How can a binder cover exposed aromatic rings while also satisfying the charged groups between them? This site on a kinase poses that problem to a nanobody, mixing tryptophans with acidic and basic side chains. All structures and effects on binding here are a prediction model's presumably reasonable guesses, not measurements.

The target kinase: MSQSQRFGAQHPQAAGPDAGHHPRAATLLLMVGLPGAGKTTRAKELAATHRALRLTPDHWMIPLFGDSTADGRRWVLEGRLISVALQALRLGTSVVLDYGLWSRDERSALRWLARSVGASCQVVYLPVDRDVQLARIAHRQETTPHQTFPMSEADLDAWREQFQVPDAAELDGGEIPTPPPGWPGWQEWAVDTWPSCTDS

The starting nanobody, and first lead: QVKLQQSGGGLVQPGGSLRLSCAASESISNVPKMGWYRQAPGNQRELVATINIVGRERYADSVKGRFTISRDNAKNTVYLQMNNLEPGDTAVYYCNLKLFEYEYPRMTYWGQGTQVTVSS

Predicted starting complex, target first:
């Protein structure tokens, strides 16, 4: 059967640099919402629909470290998972990033990074009513106490105060704002925020 | 909830020095990013300096070589050493920390602000 391989009409056409800039080859889906919004359920649905790699820090924290409590390692892990996401996008595989992504700056940095590797980016916002959120958090504390930390209503209110609801430009894939004053670009902002997001 | 208590600051003549402190109510050893920002009247709050979890420091161009950010993990305190101060450094200075409080929440905490005035 070596003769059929010589008729290299079956060889994929070599992608030139311009062909590698097809912006719809892969999509980065950013899951955005407060705890209790249902991000994980929606992320699983989107991963199936888009045939996407789903990355959530919880899936990695417990197998790597034995628990999911905050100790700074989640921040480092988030950077490594961003690096994995960018590699998958370059290969044409869509990614669902299940991080919560409360700040507009975090979302803007990730939107910029996806575009920098030739991928599209979609912000998927899941709102949750305060009372629904409280009920879901209380249920999780009763049923999986080793995987959660006790939280007060004041904690939830502080979270809601800090959460920056995505605007129309973010939801529609529009213009990415410039970085905050003092930053030359979103890449520098991202590397400072997630220092482990580079391989070096 | 993390609380940030700032101290230091005040009035200084040009060429002088000040050291700002920002004491956190919890450990800062695993904090991914800490920083100092400043805001003059009528202006946006702007970056002065940051230090990240791997110890990489970043400075605004206007302060590079004059200001130094540092941290003392045993005291849960981040510092800004300000040398060779200029009238353009007059502002309210704010420290901040970005920290996981629990599971997913990513919280940004700000200090109360410290006035620095560099007079003629």
């Amino acid at each position: 059967m070596s003769q059929s391989q010589r008729f290299g009409a079956q060889h994929p056409q070599a992608a030139g640099p311009d062909a590698g800039h097809h912006p719809r080859a892969a999509t980065l889906l950013l899951m955005v919402g407060l705890p209790g919004a249902g991000k994980t359920t929606r992320a699983k649905e989107l991963a199936a629909t888009h045939r996407a790699l789903r990355l959530t820090p919880d899936h990695w924290m417990i197998p790597l470290f034995g628990d999911s409590t905050a100790d700074g390692r989640r921040w480092v892990l988030e950077g490594r998972l961003i690096s994995v996401a960018l590699q998958a996008l370059r290969l044409g595989t869509s990614v669902v990033l299940d991080y919560g992504l409360w700040s507009r700056d975090e979302r803007s940095a990730l939107r910029w990074l996806a575009r920098s590797v030739g991928a599209s980016c979609q912000v998927v916002y899941l709102p949750v009513d305060r009372d629904v959120q409280l009920a879901r958090i209380a249920h999780r504390q009763e049923t999986t106490p080793h995987q959660t930390f006790p939280m007060s209503e004041a904690d939830l209110d502080a979270w809601r105060e800090q959460f920056q609801v995505p605007d129309a430009a973010e939801l529609d894939g529009g213009e990415i704002p410039t970085p905050p004053p003092g930053w030359p670009g979103w890449q520098e902002w991202a590397v400072d925020t997630w220092p482990s997001c580079t391989d070096s | 909830q993390v609380k940030l208590q700032q101290s230091g600051g005040g009035l200084v003549q040009p060429g002088g020095s000040l050291r700002l402190s920002c004491a956190a109510s919890e450990s800062i050893s695993n904090v991914p990013k800490m920083g100092w920002y400043r805001q003059a009247p009528g202006n946006q709050r702007e970056l002065v300096a940051t230090i990240n979890i791997v110890g990489r420091e970043r400075y605004a161009d206007s302060v590079k070589g004059r200001f130094t950010i540092s941290r003392d993990n045993a005291k849960n305190t981040v510092y800004l050493q300000m040398n060779n101060l200029e009238p353009g450094d007059t502002a309210v200075y704010y420290c901040n920390l970005k920290l996981f409080e629990y599971e997913y929440p990513r919280m940004t905490y700000w200090g109360q602000g410290t006035q620095v005035t560099v007079s003629s």

Numbering runs sequentially along each chain, not by an antibody scheme. Every change is in the binder.

What does Met107→Leu do in CDR3? It is predicted to impair binding. Methionine lies against target Ala158, Trp159 and Gln162, and a branched leucine may fit there less well. The design has no reliable pose to confirm this.

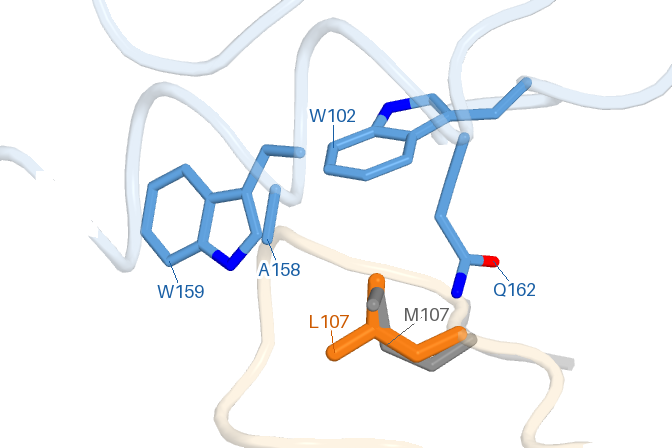
Met107→Leu near target Trp102, Ala158, Trp159 and Gln162, with the old side chain gray, the new one orange and target residues blue. Each close-up shows one of several predicted models, with close polar atoms joined by dashes; the description keeps to bonds found in a majority of the models.

How does Phe100→Leu + Tyr104→Ser fare in the same loop? Predicted binding is about unchanged, so the current lead stays. Leucine keeps phenylalanine's contacts with target Arg74 and Trp75. The binder's Tyr104 has no steady partner to lose, and serine only grazes target Trp102.

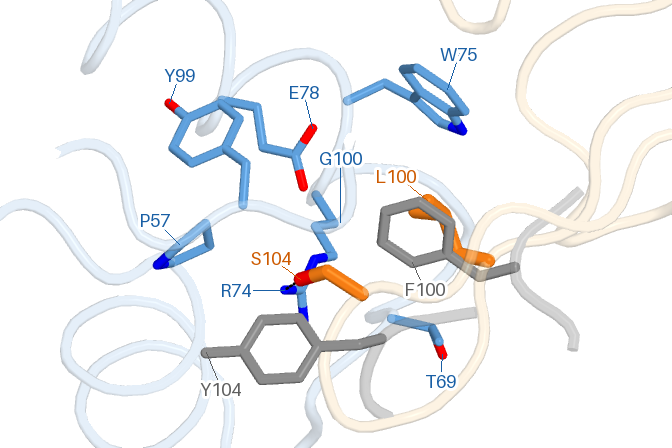
Phe100→Leu + Tyr104→Ser, with target Arg74, Trp75 and Tyr99.

What follows from Arg106→Thr in CDR3? The change is computed to be unfavorable. Arginine rests on target Trp75 and forms salt bridges with Glu78 and Glu106. The threonine design cannot be placed confidently, suggesting that this lead relies on those interactions.

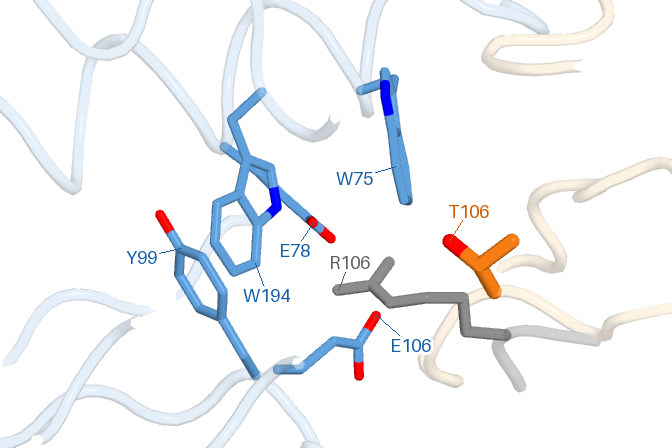
Arg106→Thr beside target Trp75, Glu78 and Glu106.

And Arg106→Ser? Predicted binding is again reduced, with an uncertain pose. Serine is also short and neutral, and presumably nothing in this design makes up for arginine's lost contacts.

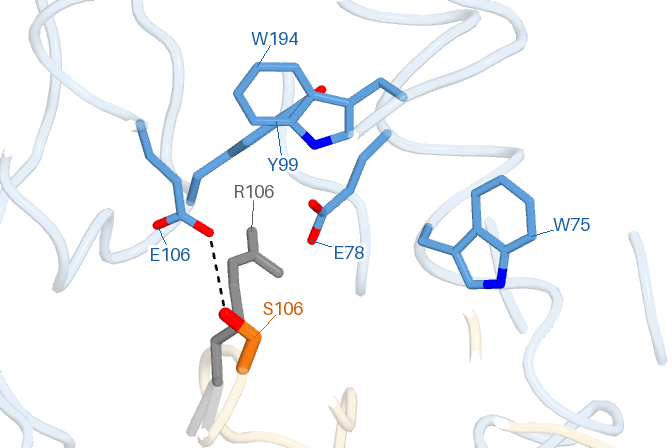
Arg106→Ser beside target Trp75, Glu78 and Glu106.

What happens with Asn52→Ala + Met107→Glu? The pair is predicted to impair binding greatly, and no dependable pose emerges. Alanine shortens a CDR2 residue that touches target Pro195, while glutamate brings charge to methionine's place against target Trp159. Either could be responsible.

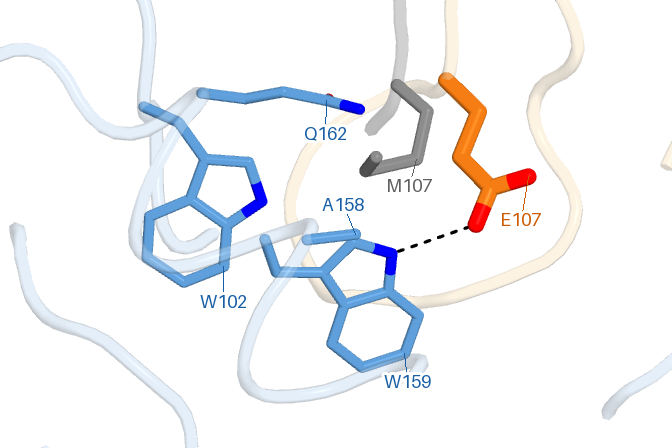
Met107→Glu near target Trp102, Trp159 and Gln162.

Does Tyr102→Phe in CDR3 make a difference? It is computed to be roughly neutral and is not kept. Without its hydroxyl, the ring trades target Phe149 for Asp58 and Ser68, and binder Arg106 loses its packing against target Trp75.

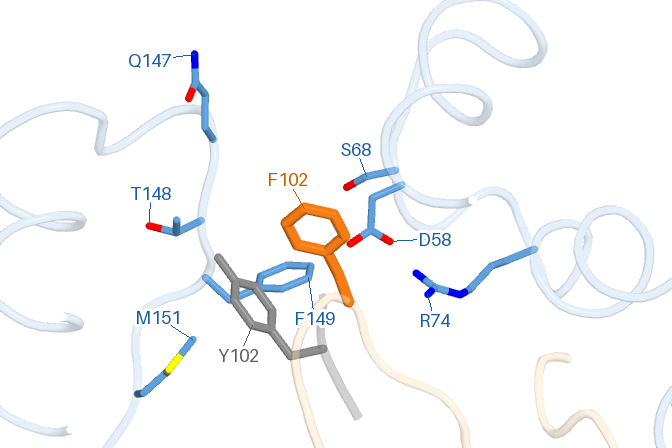
Tyr102→Phe among target Asp58, Ser68 and Phe149.

What about Pro32→Ile + Lys98→Trp? Predicted binding is greatly improved, and this design becomes the current lead. In CDR1, isoleucine keeps proline's contact with target Trp75. In CDR3, lysine also touches that ring, whereas tryptophan lies against target Glu106, Trp189 and Thr193. Elsewhere, binder Asn52 gains a hydrogen bond to target Asp192 as binder Thr50 loses one, and binder Ile53 meets target Trp75. Broader packing is a plausible cause, though the two changes share the credit.

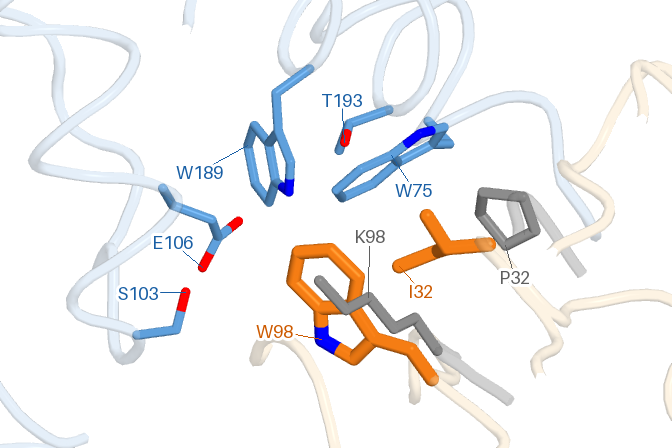
Pro32→Ile + Lys98→Trp, with target Trp75, Glu106, Trp189 and Thr193.

How does this lead respond to Phe100→Tyr + Arg106→Thr? The pair is computed to be favorable, and both changes carry forward. Tyrosine touches target Arg74 and Trp75, where phenylalanine in this lead reaches only Arg74. Threonine gives up the salt bridges but stays against target Trp75 and hydrogen-bonds to Glu106. Since the same threonine is unfavorable in the starting design, its effect appears to depend on its neighbors, perhaps binder Trp98 or Tyr100.

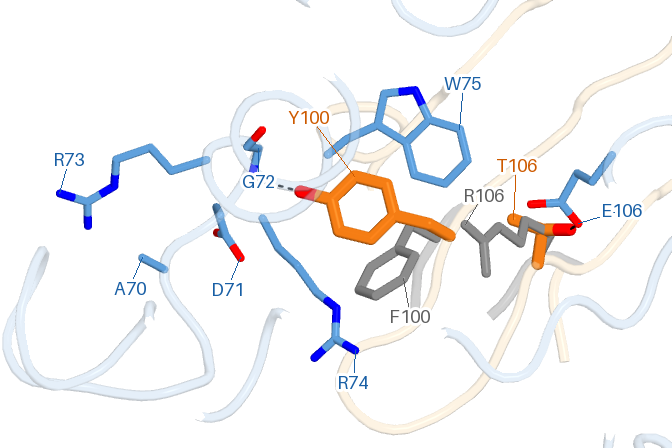
Phe100→Tyr + Arg106→Thr, with target Arg74, Trp75 and Glu106.

What comes of Trp98→Tyr? Predicted binding is reduced. Tyrosine hydrogen-bonds to target Glu106 but loses tryptophan's contacts with Trp189 and Thr193. The new bond apparently does not repay the loss of the larger ring.

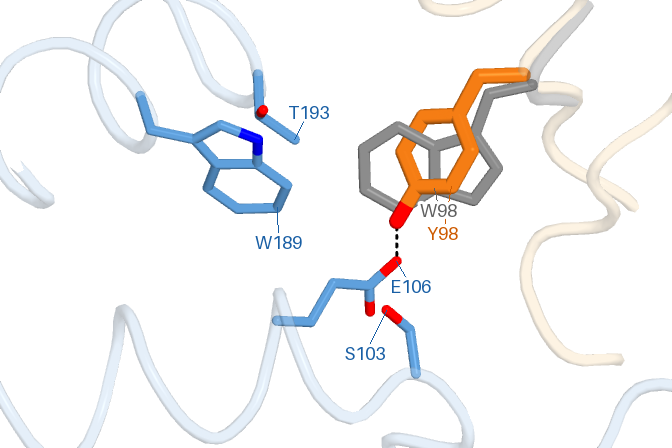
Trp98→Tyr near target Glu106, Trp189 and Thr193.

How does Ile53→Lys + Thr106→Asn compare? It is computed to be strongly unfavorable. In CDR2, lysine keeps isoleucine's contact with target Trp75 but loses Pro195. Asparagine merely brushes target Glu78 and Glu106, without threonine's hydrogen bond or packing. Both losses may contribute.

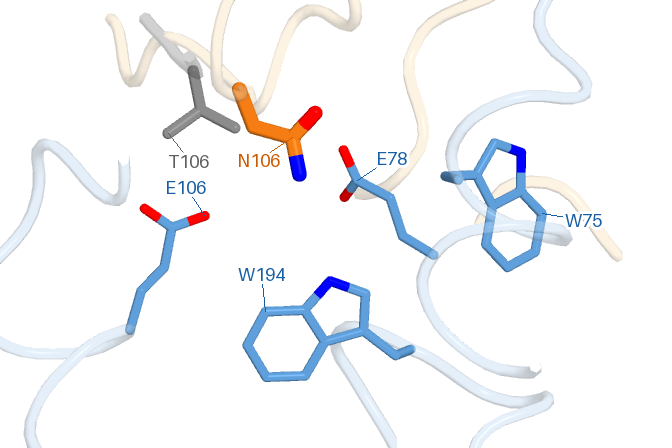
Thr106→Asn beside target Trp75, Glu78 and Glu106.

What is the effect of Ser29→Ala + Asn52→Gly? Predicted binding is sharply reduced, and the binder's placement becomes uncertain. The CDR1 serine makes only glancing contact with target Asp71, whereas the asparagine hydrogen-bonds to both backbone and side chain of target Asp192. Losing asparagine seems the likelier cause, but this design does not isolate it.

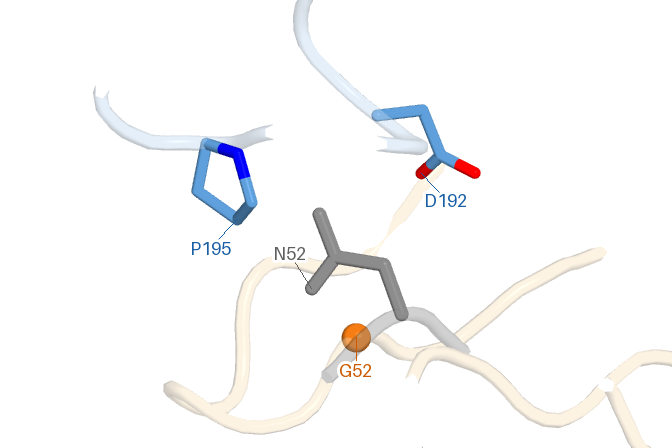
Asn52→Gly, with target Asp192 and Pro195.

Where does Trp98→Glu lead? It is predicted to impair binding severely. Glutamate finds no lasting partner in place of tryptophan's, and may be repelled by target Glu106. Binder Lys33 and Thr106 also lose packing, suggesting that the disturbance spreads.

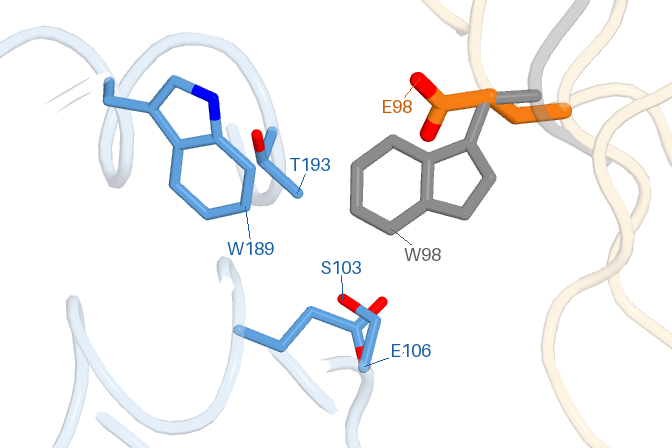
Trp98→Glu near target Glu106, Trp189 and Thr193.

What does Arg58→Ile + Glu103→Asp do? The computed effect is highly unfavorable. In CDR2, isoleucine still touches target Trp183 but cannot reproduce arginine's salt bridge to Glu188 or hydrogen bond to the Gly182 backbone. In CDR3, aspartate exchanges glutamate's packing against target Phe149 for a backbone hydrogen bond to Arg74. New framework contacts with target Pro181 apparently fail to compensate.

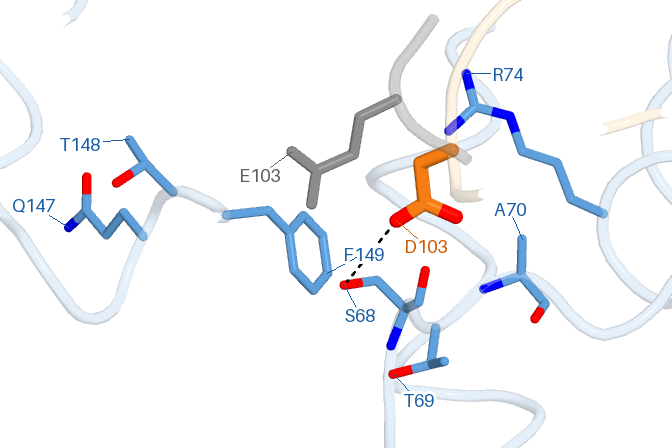
Glu103→Asp, with target Arg74 and Phe149.

How does Lys33→Arg in CDR1 turn out? It is predicted to improve binding and joins the current lead. Arginine preserves the salt bridge to target Asp192 and the hydrogen bond to Thr193, while its packing shifts from those residues to Trp183. Its flat guanidinium group may suit that aromatic neighbor. Binder Ile32 also gains contact with target Thr193.

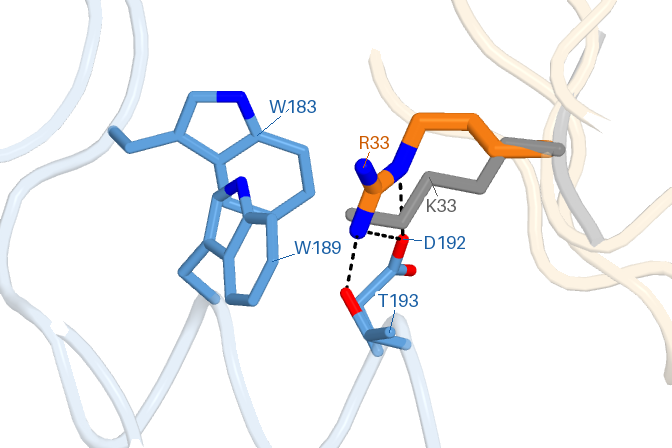
Lys33→Arg among target Trp183, Asp192 and Thr193.

What results from Tyr100→Met + Tyr102→Phe? Predicted binding is essentially unchanged, so both tyrosines stay. Methionine loses target Gly72 but still covers Arg74 and Trp75. Phenylalanine loses tyrosine's contacts with target Thr69 and Phe149, which suggests that these contribute little.

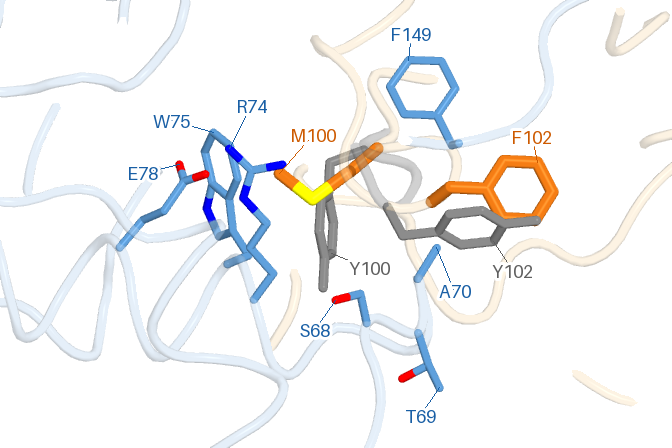
Tyr100→Met + Tyr102→Phe, with target Thr69, Arg74, Trp75 and Phe149.

And what of Arg33→Tyr + Ile53→Asn? Together they are predicted to impair binding greatly. Tyrosine cannot form arginine's salt bridge with target Asp192, and asparagine puts a polar group where isoleucine meets target Trp75 and Pro195. With no trustworthy pose, both explanations remain inferences.

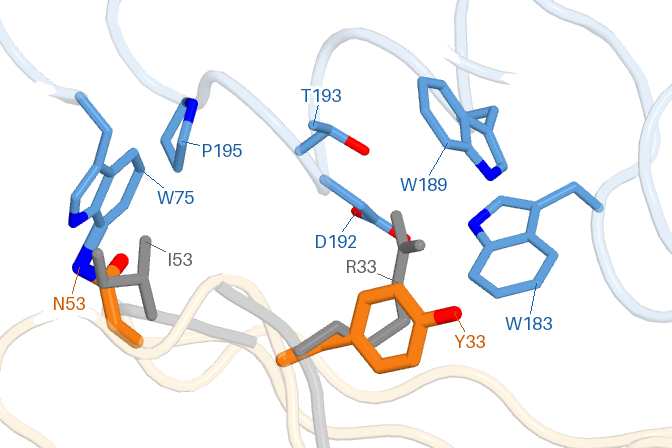
Arg33→Tyr + Ile53→Asn, with target Trp75, Trp183, Asp192 and Pro195.

The best design overall carries Pro32→Ile + Lys33→Arg + Lys98→Trp + Phe100→Tyr + Arg106→Thr. Its interface is confidently modelled, and its predicted binding is greatly improved over the start.

Its sequence: QVKLQQSGGGLVQPGGSLRLSCAASESISNVIRMGWYRQAPGNQRELVATINIVGRERYADSVKGRFTISRDNAKNTVYLQMNNLEPGDTAVYYCNLWLYEYEYPTMTYWGQGTQVTVSS

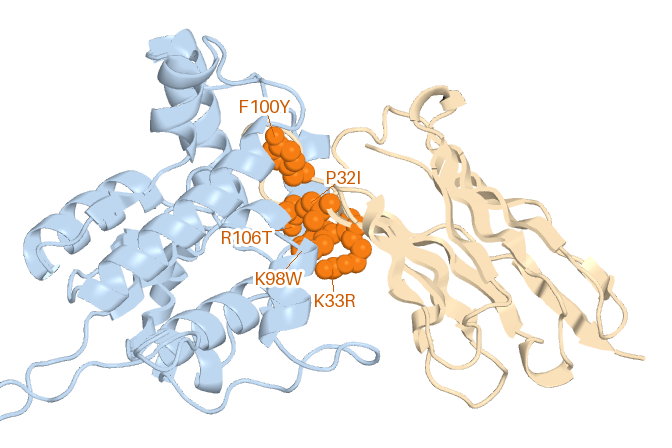
The whole final complex, with the target pale blue, the binder pale orange and side chains that differ from the start as orange spheres.

The predictions favor broad packing around this target's tryptophans, combined with polar partners for its acids. The clearest preferences are tryptophan at binder position 98, against target Glu106, Trp189 and Thr193, and arginine at binder position 33, linking target Asp192 and Trp183.

Paired changes suggest keeping binder Asn52 for hydrogen bonds to target Asp192, binder Arg58 for target Glu188, and isoleucines at binder positions 32 and 53 for target Trp75. Methionine is favored over leucine at binder position 107. Position 106 depends on context: arginine suits the starting design, while threonine serves alongside binder Trp98 and Tyr100. Binder positions 100, 102 and 104 appear more tolerant.

The predictions argue against a smaller ring or a negative charge at position 98. Less directly, they disfavor an acid at 107, polar residues at 53, a trimmed side chain at 52, and loss of positive charge at 33 or 58.